# Nanobody variants against fungal mitochondrial monothiol glutaredoxin-5

Target sequence: MAFFPLLRPAVRSTAHALRPIFASQFQSRLLSTEIRTAIDKAVASAPVVLFMKGTPETPQCGFSRASIQILGLQGVDPTKFTAFNVLEDPELRQGIKEYSDWPTIPQLYLDKEFIGGCDILMSMHQNGELAKLLETKGVLVSRESETEK

Starting nanobody, the first template (numbered sequentially along the chain): DVQLVESGGGLVQPGGSLRLSCAASGRTFSTLEMGWFRQAPGKAREFVVAIDTDGDSEDAVSLEGRFTISRDNAKNTVYLQINSLRPEDTAVYYCASRPPDNPENIFGPSGFDYWGQGTLVTVSS

The predicted pose of the binder on its target:
Amino acid sequence: MAFFPLLRPAVRSTAHALRPIFASQFQSRLLSTEIRTAIDKAVASAPVVLFMKGTPETPQCGFSRASIQILGLQGVDPTKFTAFNVLEDPELRQGIKEYSDWPTIPQLYLDKEFIGGCDILMSMHQNGELAKLLETKGVLVSRESETEK
Amino acid sequence: DVQLVESGGGLVQPGGSLRLSCAASGRTFSTLEMGWFRQAPGKAREFVVAIDTDGDSEDAVSLEGRFTISRDNAKNTVYLQINSLRPEDTAVYYCASRPPDNPENIFGPSGFDYWGQGTLVTVSS
Repeated sequence: MAFFPLLRPAVRSTAHALRPIFASQFQSRLLSTEIRTAIDKAVASAPVVLFMKGTPETPQCGFSRASIQILGLQGVDPTKFTAFNVLEDPELRQGIKEYSDWPTIPQLYLDKEFIGGCDILMSMHQNGELAKLLETKGVLVSRESETEK
Repeated sequence: DVQLVESGGGLVQPGGSLRLSCAASGRTFSTLEMGWFRQAPGKAREFVVAIDTDGDSEDAVSLEGRFTISRDNAKNTVYLQINSLRPEDTAVYYCASRPPDNPENIFGPSGFDYWGQGTLVTVSS
């Protein structure tokens, strides 16, 4: 229940979704039920989920690169982290923007809750709020693991 | 190398709108991320908005969505639409570019490699 189509006035998702949605509307209901279900599963696949352009090893835009670097600097446990490359799936790219009511990529989810895009992550990183949140959620690499040999 | 030339600055009244242009030449424009910065007298150059190679953008949260970036790859041009102009928007506006793999300070001046000369926007009644 993280999706309210009528509450996305900041993105007339219509402006960007018009082409894919209208172009595929004859044959596909993916924008209503199937896409929402797939995104629900994706955000639930790990405690920390990043929708990004490219992969963590090869980010394809500066915003996605900065976001993955921030998560790495914070020490997010790689076993609790999953990234989805929206460039491989145009329906996912458009759908995740509608799902979060947020018009840009990347997007960070923590325990299924949308946290923000690159600008918000950078702000939270710089003011210490991101570190506190990630520690509270127990998604950081443990100190015991760091002291192993 | 990339050469960037801004235009469209001038004197406008509060509440008005203005569209700045940035013409790019040199490297292939479609492979560059583009941004706008501004600098008021006596202040540091501050981030306004940036756009990646496929059209997604990020803006400074403090600017309340009044600044919209767009790009026209066919004309090698980036635009800044400024709405609801206020006196505090008075500044020199700079166009800047970076390749997508630039590693640092993506919202700061050090994250951008090439800069235009700037165009002055003055908001006064």

Every structure and effect reported here comes from computational prediction, not from measurement.

## P103->L

What is the binder's P103->L predicted to do to the interaction?

Result: Nothing notable; the interaction holds. In CDR3, proline grazes target R65 and Q69, while leucine rests against G62, apparently an even trade. The template keeps proline.

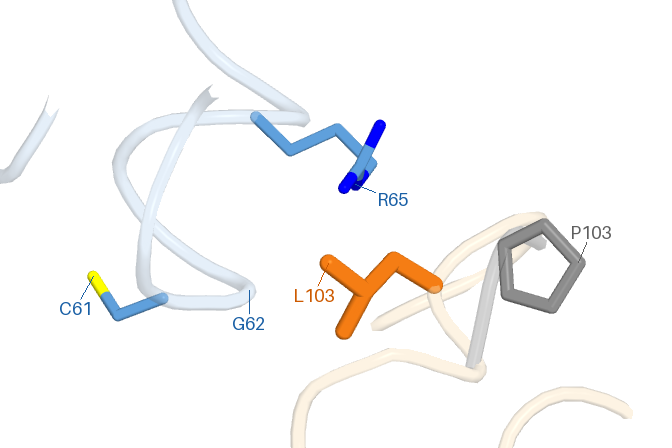
P103->L near target C61, G62 and R65, with the old side chain gray, the new one orange and target residues blue. Only one of the repeated predictions is pictured each time, with dashes for its possible hydrogen bonds; the text counts only contacts that most of the models share.

## D52->P and E58->L

Does the D52->P, E58->L variant retain less predicted affinity than the template?

Result: No, it holds more. In CDR2, position 52 trades a salt bridge with target K53 for packing on C61 and F63. L58 gives up a hydrogen bond to target T104 but packs on F63, C118 and D119, with no negative charge to repel D119. Binder I106 loses contact with target A66. Added nonpolar contact may explain the gain, though neither change is isolated. Both enter the template.

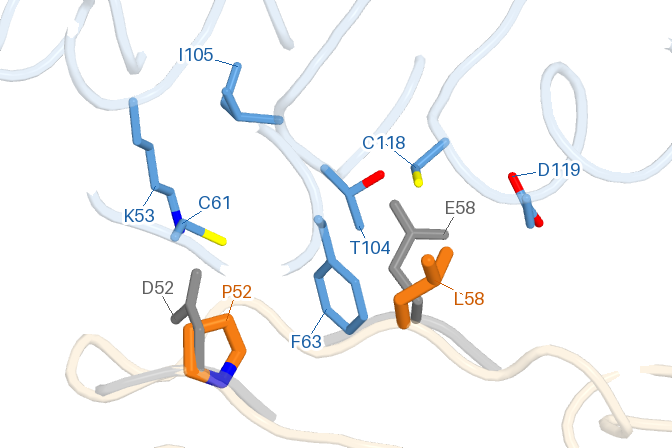
D52->P and E58->L among target K53, C61, F63, C118 and D119.

## R98->H

Is R98->H predicted to strengthen or weaken binding?

Result: Predicted to weaken it greatly, leaving no reliable binding arrangement. The CDR3 arginine only brushes target G62, too little to explain the loss. It stays.

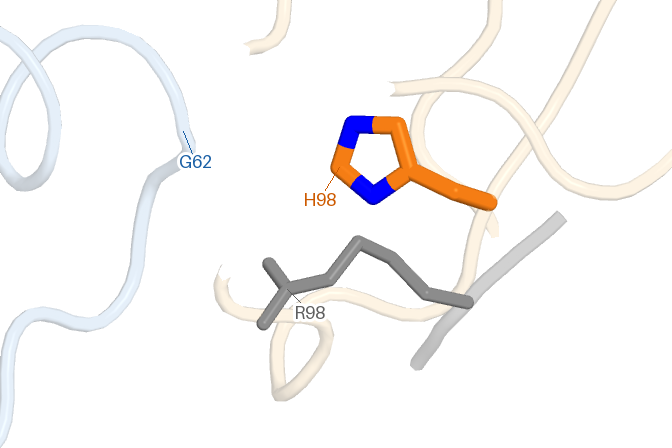
R98->H beside target G62.

## P52->I, D54->F and D101->F

What do P52->I, D54->F and D101->F do to the modelled interaction?

Result: They loosen it severely, and no convincing complex forms. In the template, P52 packs on target C61 and F63, D54 pairs with K53 and R93, and D101 grazes R65. Phenylalanine cannot replace D54's salt bridges, a plausible but unisolated cause. None is kept.

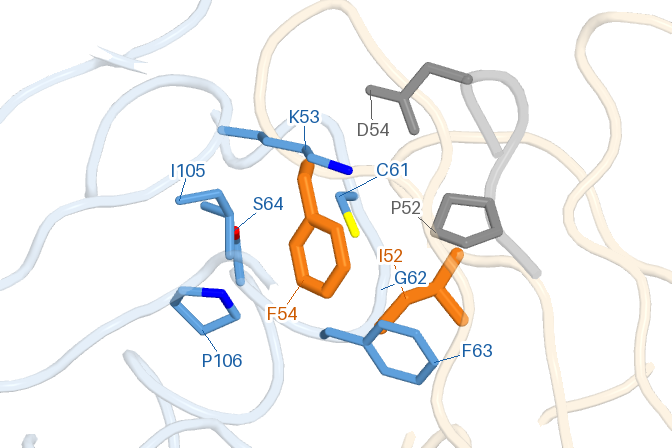
P52->I and D54->F near target K53, C61 and F63.

## E33->T and A50->M

Does the E33->T, A50->M variant retain less predicted affinity than the template?

Result: Yes, far less, and its placement becomes uncertain. E33 in CDR1 hydrogen-bonds to the backbone of target G62, and A50 in CDR2 sits against F63. Threonine may be too short, methionine too bulky, or both. The template stands.

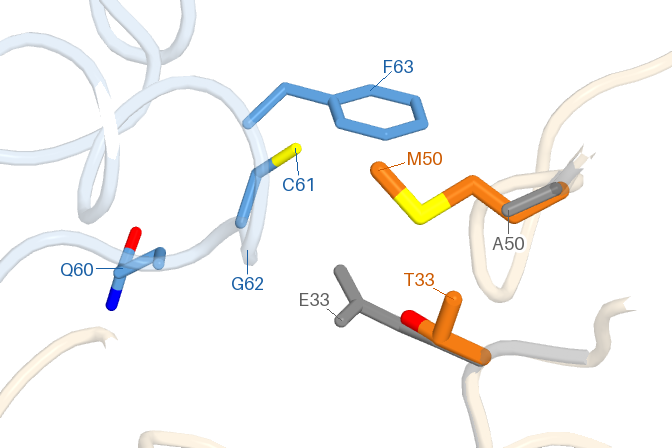
E33->T and A50->M near target Q60, C61, G62 and F63.

## P103->E

Is the binder's P103->E predicted to strengthen or weaken binding?

Result: Predicted to weaken it sharply, with no dependable fit. The proline's backbone now hydrogen-bonds to target Q69. Since leucine is tolerated on the starting template, the trouble may be glutamate's charge more than the missing ring. Proline remains.

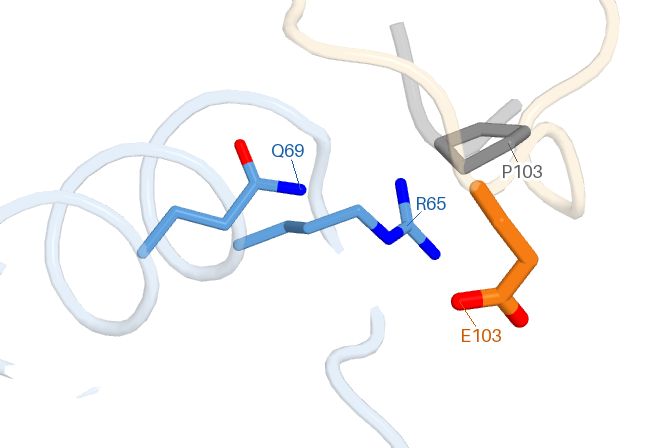
P103->E beside target R65 and Q69.

## L58->D, N105->S and F107->Q

What are L58->D, N105->S and F107->Q expected to do to the interaction?

Result: They loosen it drastically, and the binder finds no clear position. In the template, L58 packs on target F63, C118 and D119, F107 covers A66, C118 and M122, and N105 skims M122. Making two nonpolar side chains polar probably strips this patch of cover, but blame cannot be divided. All are dropped.

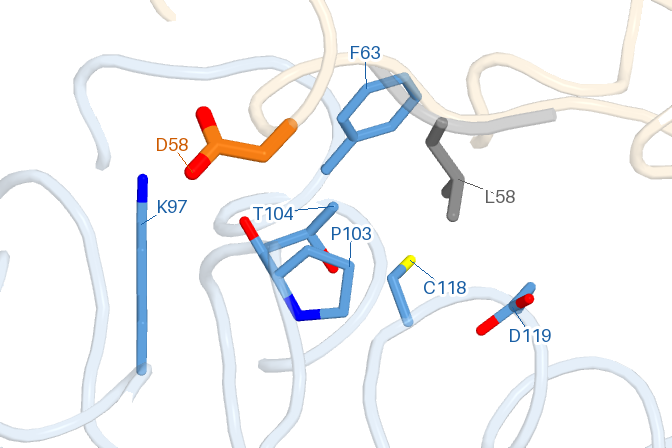
L58->D near target F63, T104, C118 and D119.

## F112->W

Does the F112->W variant retain less predicted affinity than the template?

Result: No, it holds more. Neither side chain at this CDR3 position keeps steady contact with the target. Elsewhere, binder F47 gains packing on target F63, and binder D59 gains salt bridges with R93 and K97. The larger ring may act indirectly, by adjusting how the binder sits. W112 joins the template.

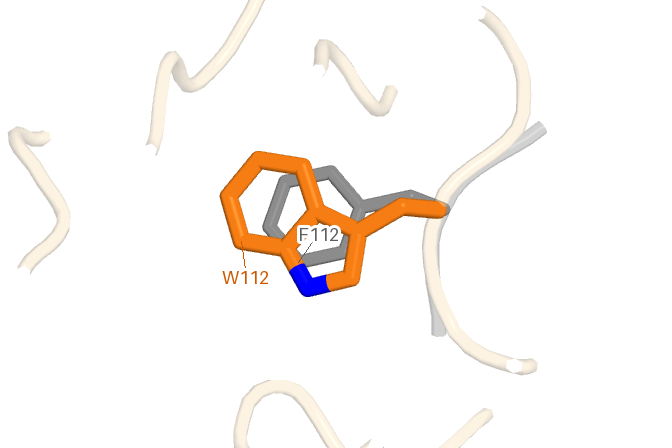
F112->W, with no target residue near enough to draw.

## D101->Y

Is D101->Y predicted to strengthen or weaken binding?

Result: Predicted to weaken it. Both CDR3 side chains merely graze target R65, so the contacts offer no clear reason, though aspartate's charge may suit that arginine. D101 stays.

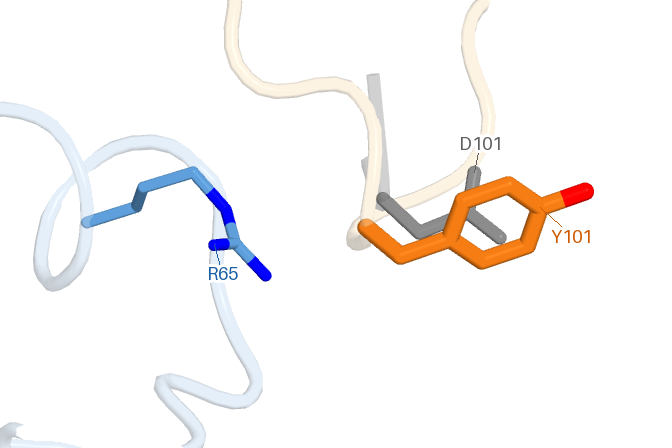
D101->Y beside target R65.

## L58->E, D59->K and G108->A

What do L58->E, D59->K and G108->A do to the modelled interaction?

Result: They tighten it. Position 58 shifts from light contact with target P103 and T104 to light contact with I105. D59's salt bridges with target K53, R93 and K97 vanish, and binder V61 leaves F63. Neither K59 nor position 108 in CDR3, before or after, touches the target steadily. These contacts do not explain the gain. All three carry forward.

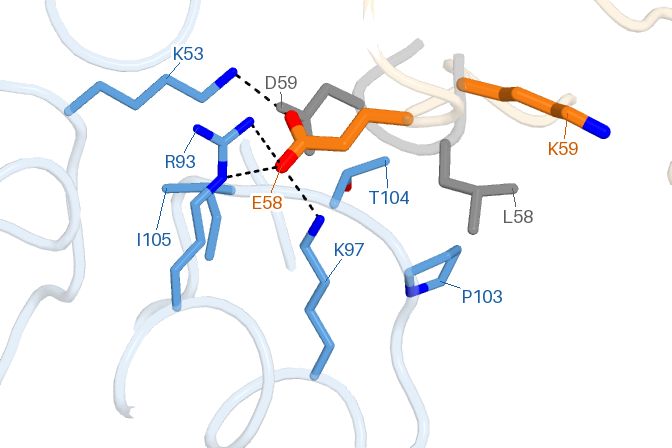
L58->E and D59->K near target K53, R93, K97 and I105.

## R98->H

On this newer template, does R98->H retain less predicted affinity?

Result: Yes, far less, again without a credible complex. R98 still only brushes target G62, so its role may lie in shaping CDR3. It is retained.

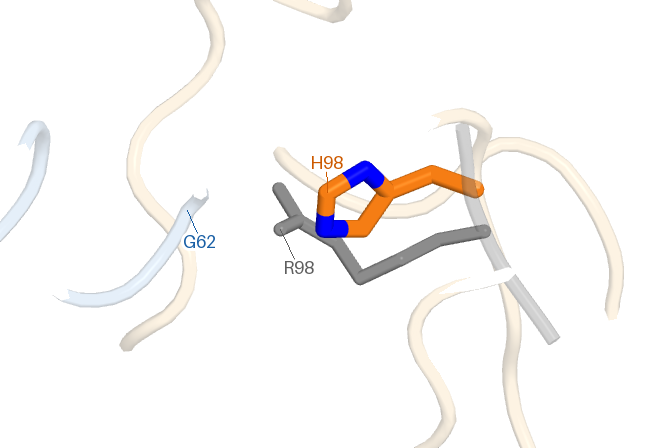
R98->H next to target G62.

## R98->K

Is R98->K predicted to strengthen or weaken binding?

Result: Predicted to weaken it greatly, with no trustworthy placement. Lysine preserves the positive charge near target G62, so charge alone seems insufficient. Arginine's flat, hydrogen-bonding tip, which histidine also lacks, may be what matters. R98 stays.

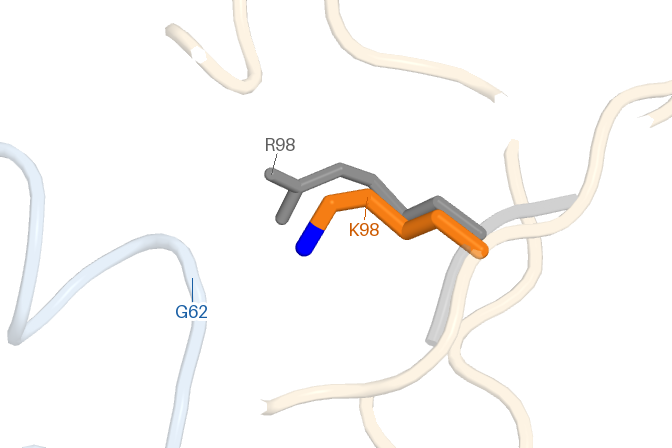
R98->K beside target G62.

## P52->D

What is P52->D predicted to do to the interaction?

Result: It tightens the interaction. Aspartate keeps proline's packing on target F63 and restores the salt bridge with K53, so it appears to serve both neighbors. Binder D54 gains packing on target R93, while binder F107 loses F63. D52 returns to the template.

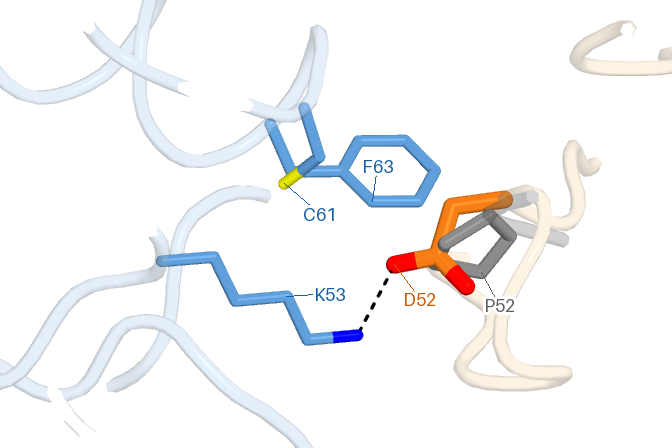
P52->D among target K53, C61 and F63.

## D56->Q

Does the D56->Q variant retain less predicted affinity than the template?

Result: Yes, it retains less. The CDR2 aspartate forms salt bridges with target K53, R93 and K97. Neutral glutamine keeps the packing on T104 and adds a hydrogen bond to the I105 backbone, which apparently cannot repay the lost charge pairing. D56 stays.

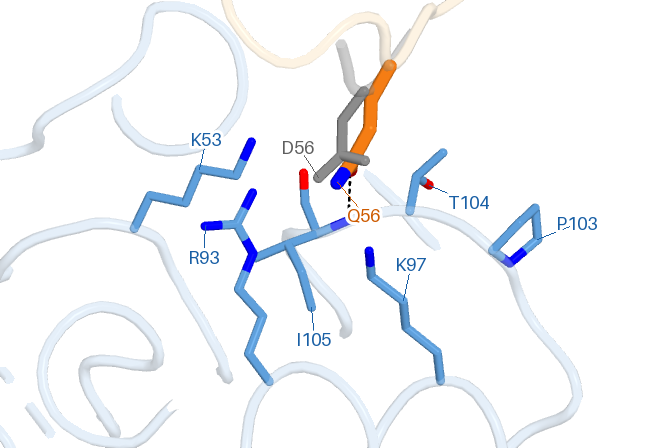
D56->Q near target K53, R93, K97, T104 and I105.

## E33->M and D52->M

Is the E33->M, D52->M variant predicted to strengthen or weaken binding?

Result: Predicted to weaken it severely, leaving no well-defined complex. Methionine can reproduce neither E33's hydrogen bond to the target G62 backbone nor D52's salt bridge with K53. Earlier templates manage with P52, which casts suspicion on losing E33 or on methionine's length at 52. Neither change is kept.

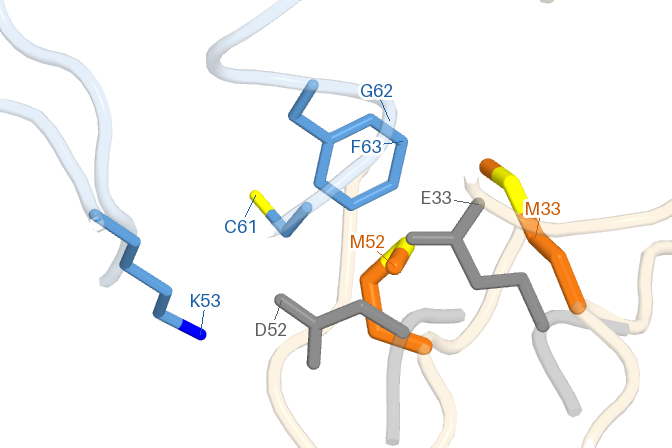
E33->M and D52->M near target K53, C61, G62 and F63.

## S57->G

What does S57->G do to the modelled interaction?

Result: It loosens the interaction. Serine lightly touches target F63 and T104, glycine only T104, and binder D54 loses its packing on R93. Glycine's flexibility may unsettle the acidic CDR2 loop. S57 remains.

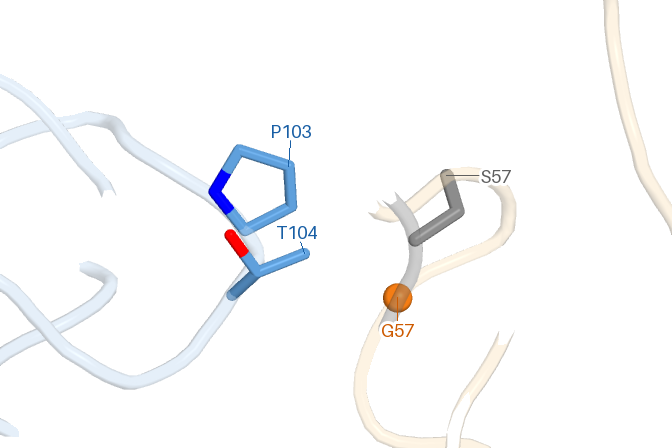
S57->G beside target P103 and T104.

## N105->F

Does the N105->F variant retain less predicted affinity than the template?

Result: No, it holds more. In CDR3, asparagine only skims target M122, whereas phenylalanine packs on A66, I70 and M122. A large ring likely suits this nonpolar surface between helices. Binder D56 also gains a hydrogen bond to the target I105 backbone. F105 is adopted.

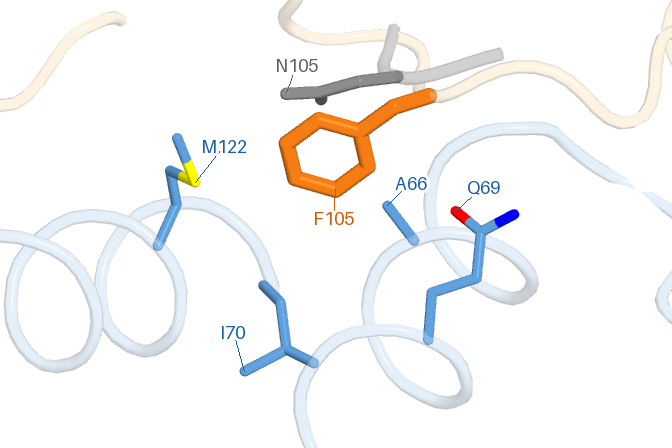
N105->F among target A66, Q69, I70 and M122.

## The resulting design

The N105->F variant is the best overall, with a confidently modelled interface and far stronger predicted binding than the start. It differs by D59->K, N105->F, G108->A and F112->W, since positions 52 and 58 have reverted.

Final sequence: DVQLVESGGGLVQPGGSLRLSCAASGRTFSTLEMGWFRQAPGKAREFVVAIDTDGDSEKAVSLEGRFTISRDNAKNTVYLQINSLRPEDTAVYYCASRPPDNPEFIFAPSGWDYWGQGTLVTVSS

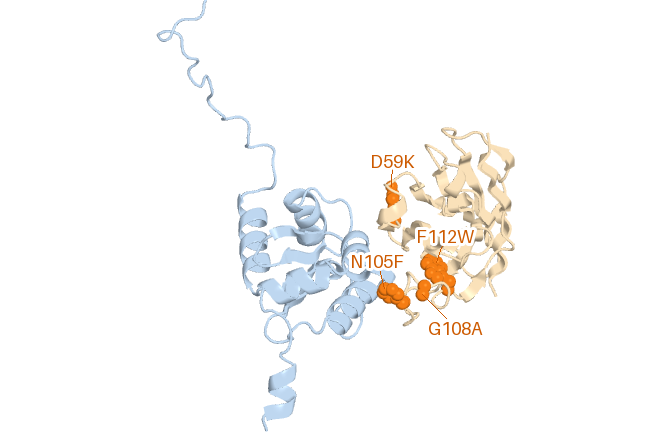
The whole final complex, with the target pale blue, the binder pale orange and side chains that differ from the start as orange spheres.

## What does this target want from a binder?

The predictions favor acidic side chains at binder positions 52, 54 and 56, facing target K53, R93 and K97. Not every salt bridge is needed, as the gain accompanying D59->K shows.

They also favor nonpolar cover for target F63, A66, I70, C118 and M122, supplied by binder A50, F105, I106 and F107. At the edges, binder E33 hydrogen-bonds to the target G62 backbone, and the CDR3 backbone bonds to target R65 and Q69. Binder R98, W112 and S57 are preferred despite little direct contact, perhaps because they support the loops.

Changes to avoid in the binder are histidine or lysine at 98, glutamate at 103, glutamine at 56, glycine at 57 and tyrosine at 101. Replacing E33, D54 or F107 also looks risky, although that evidence comes only from combined changes.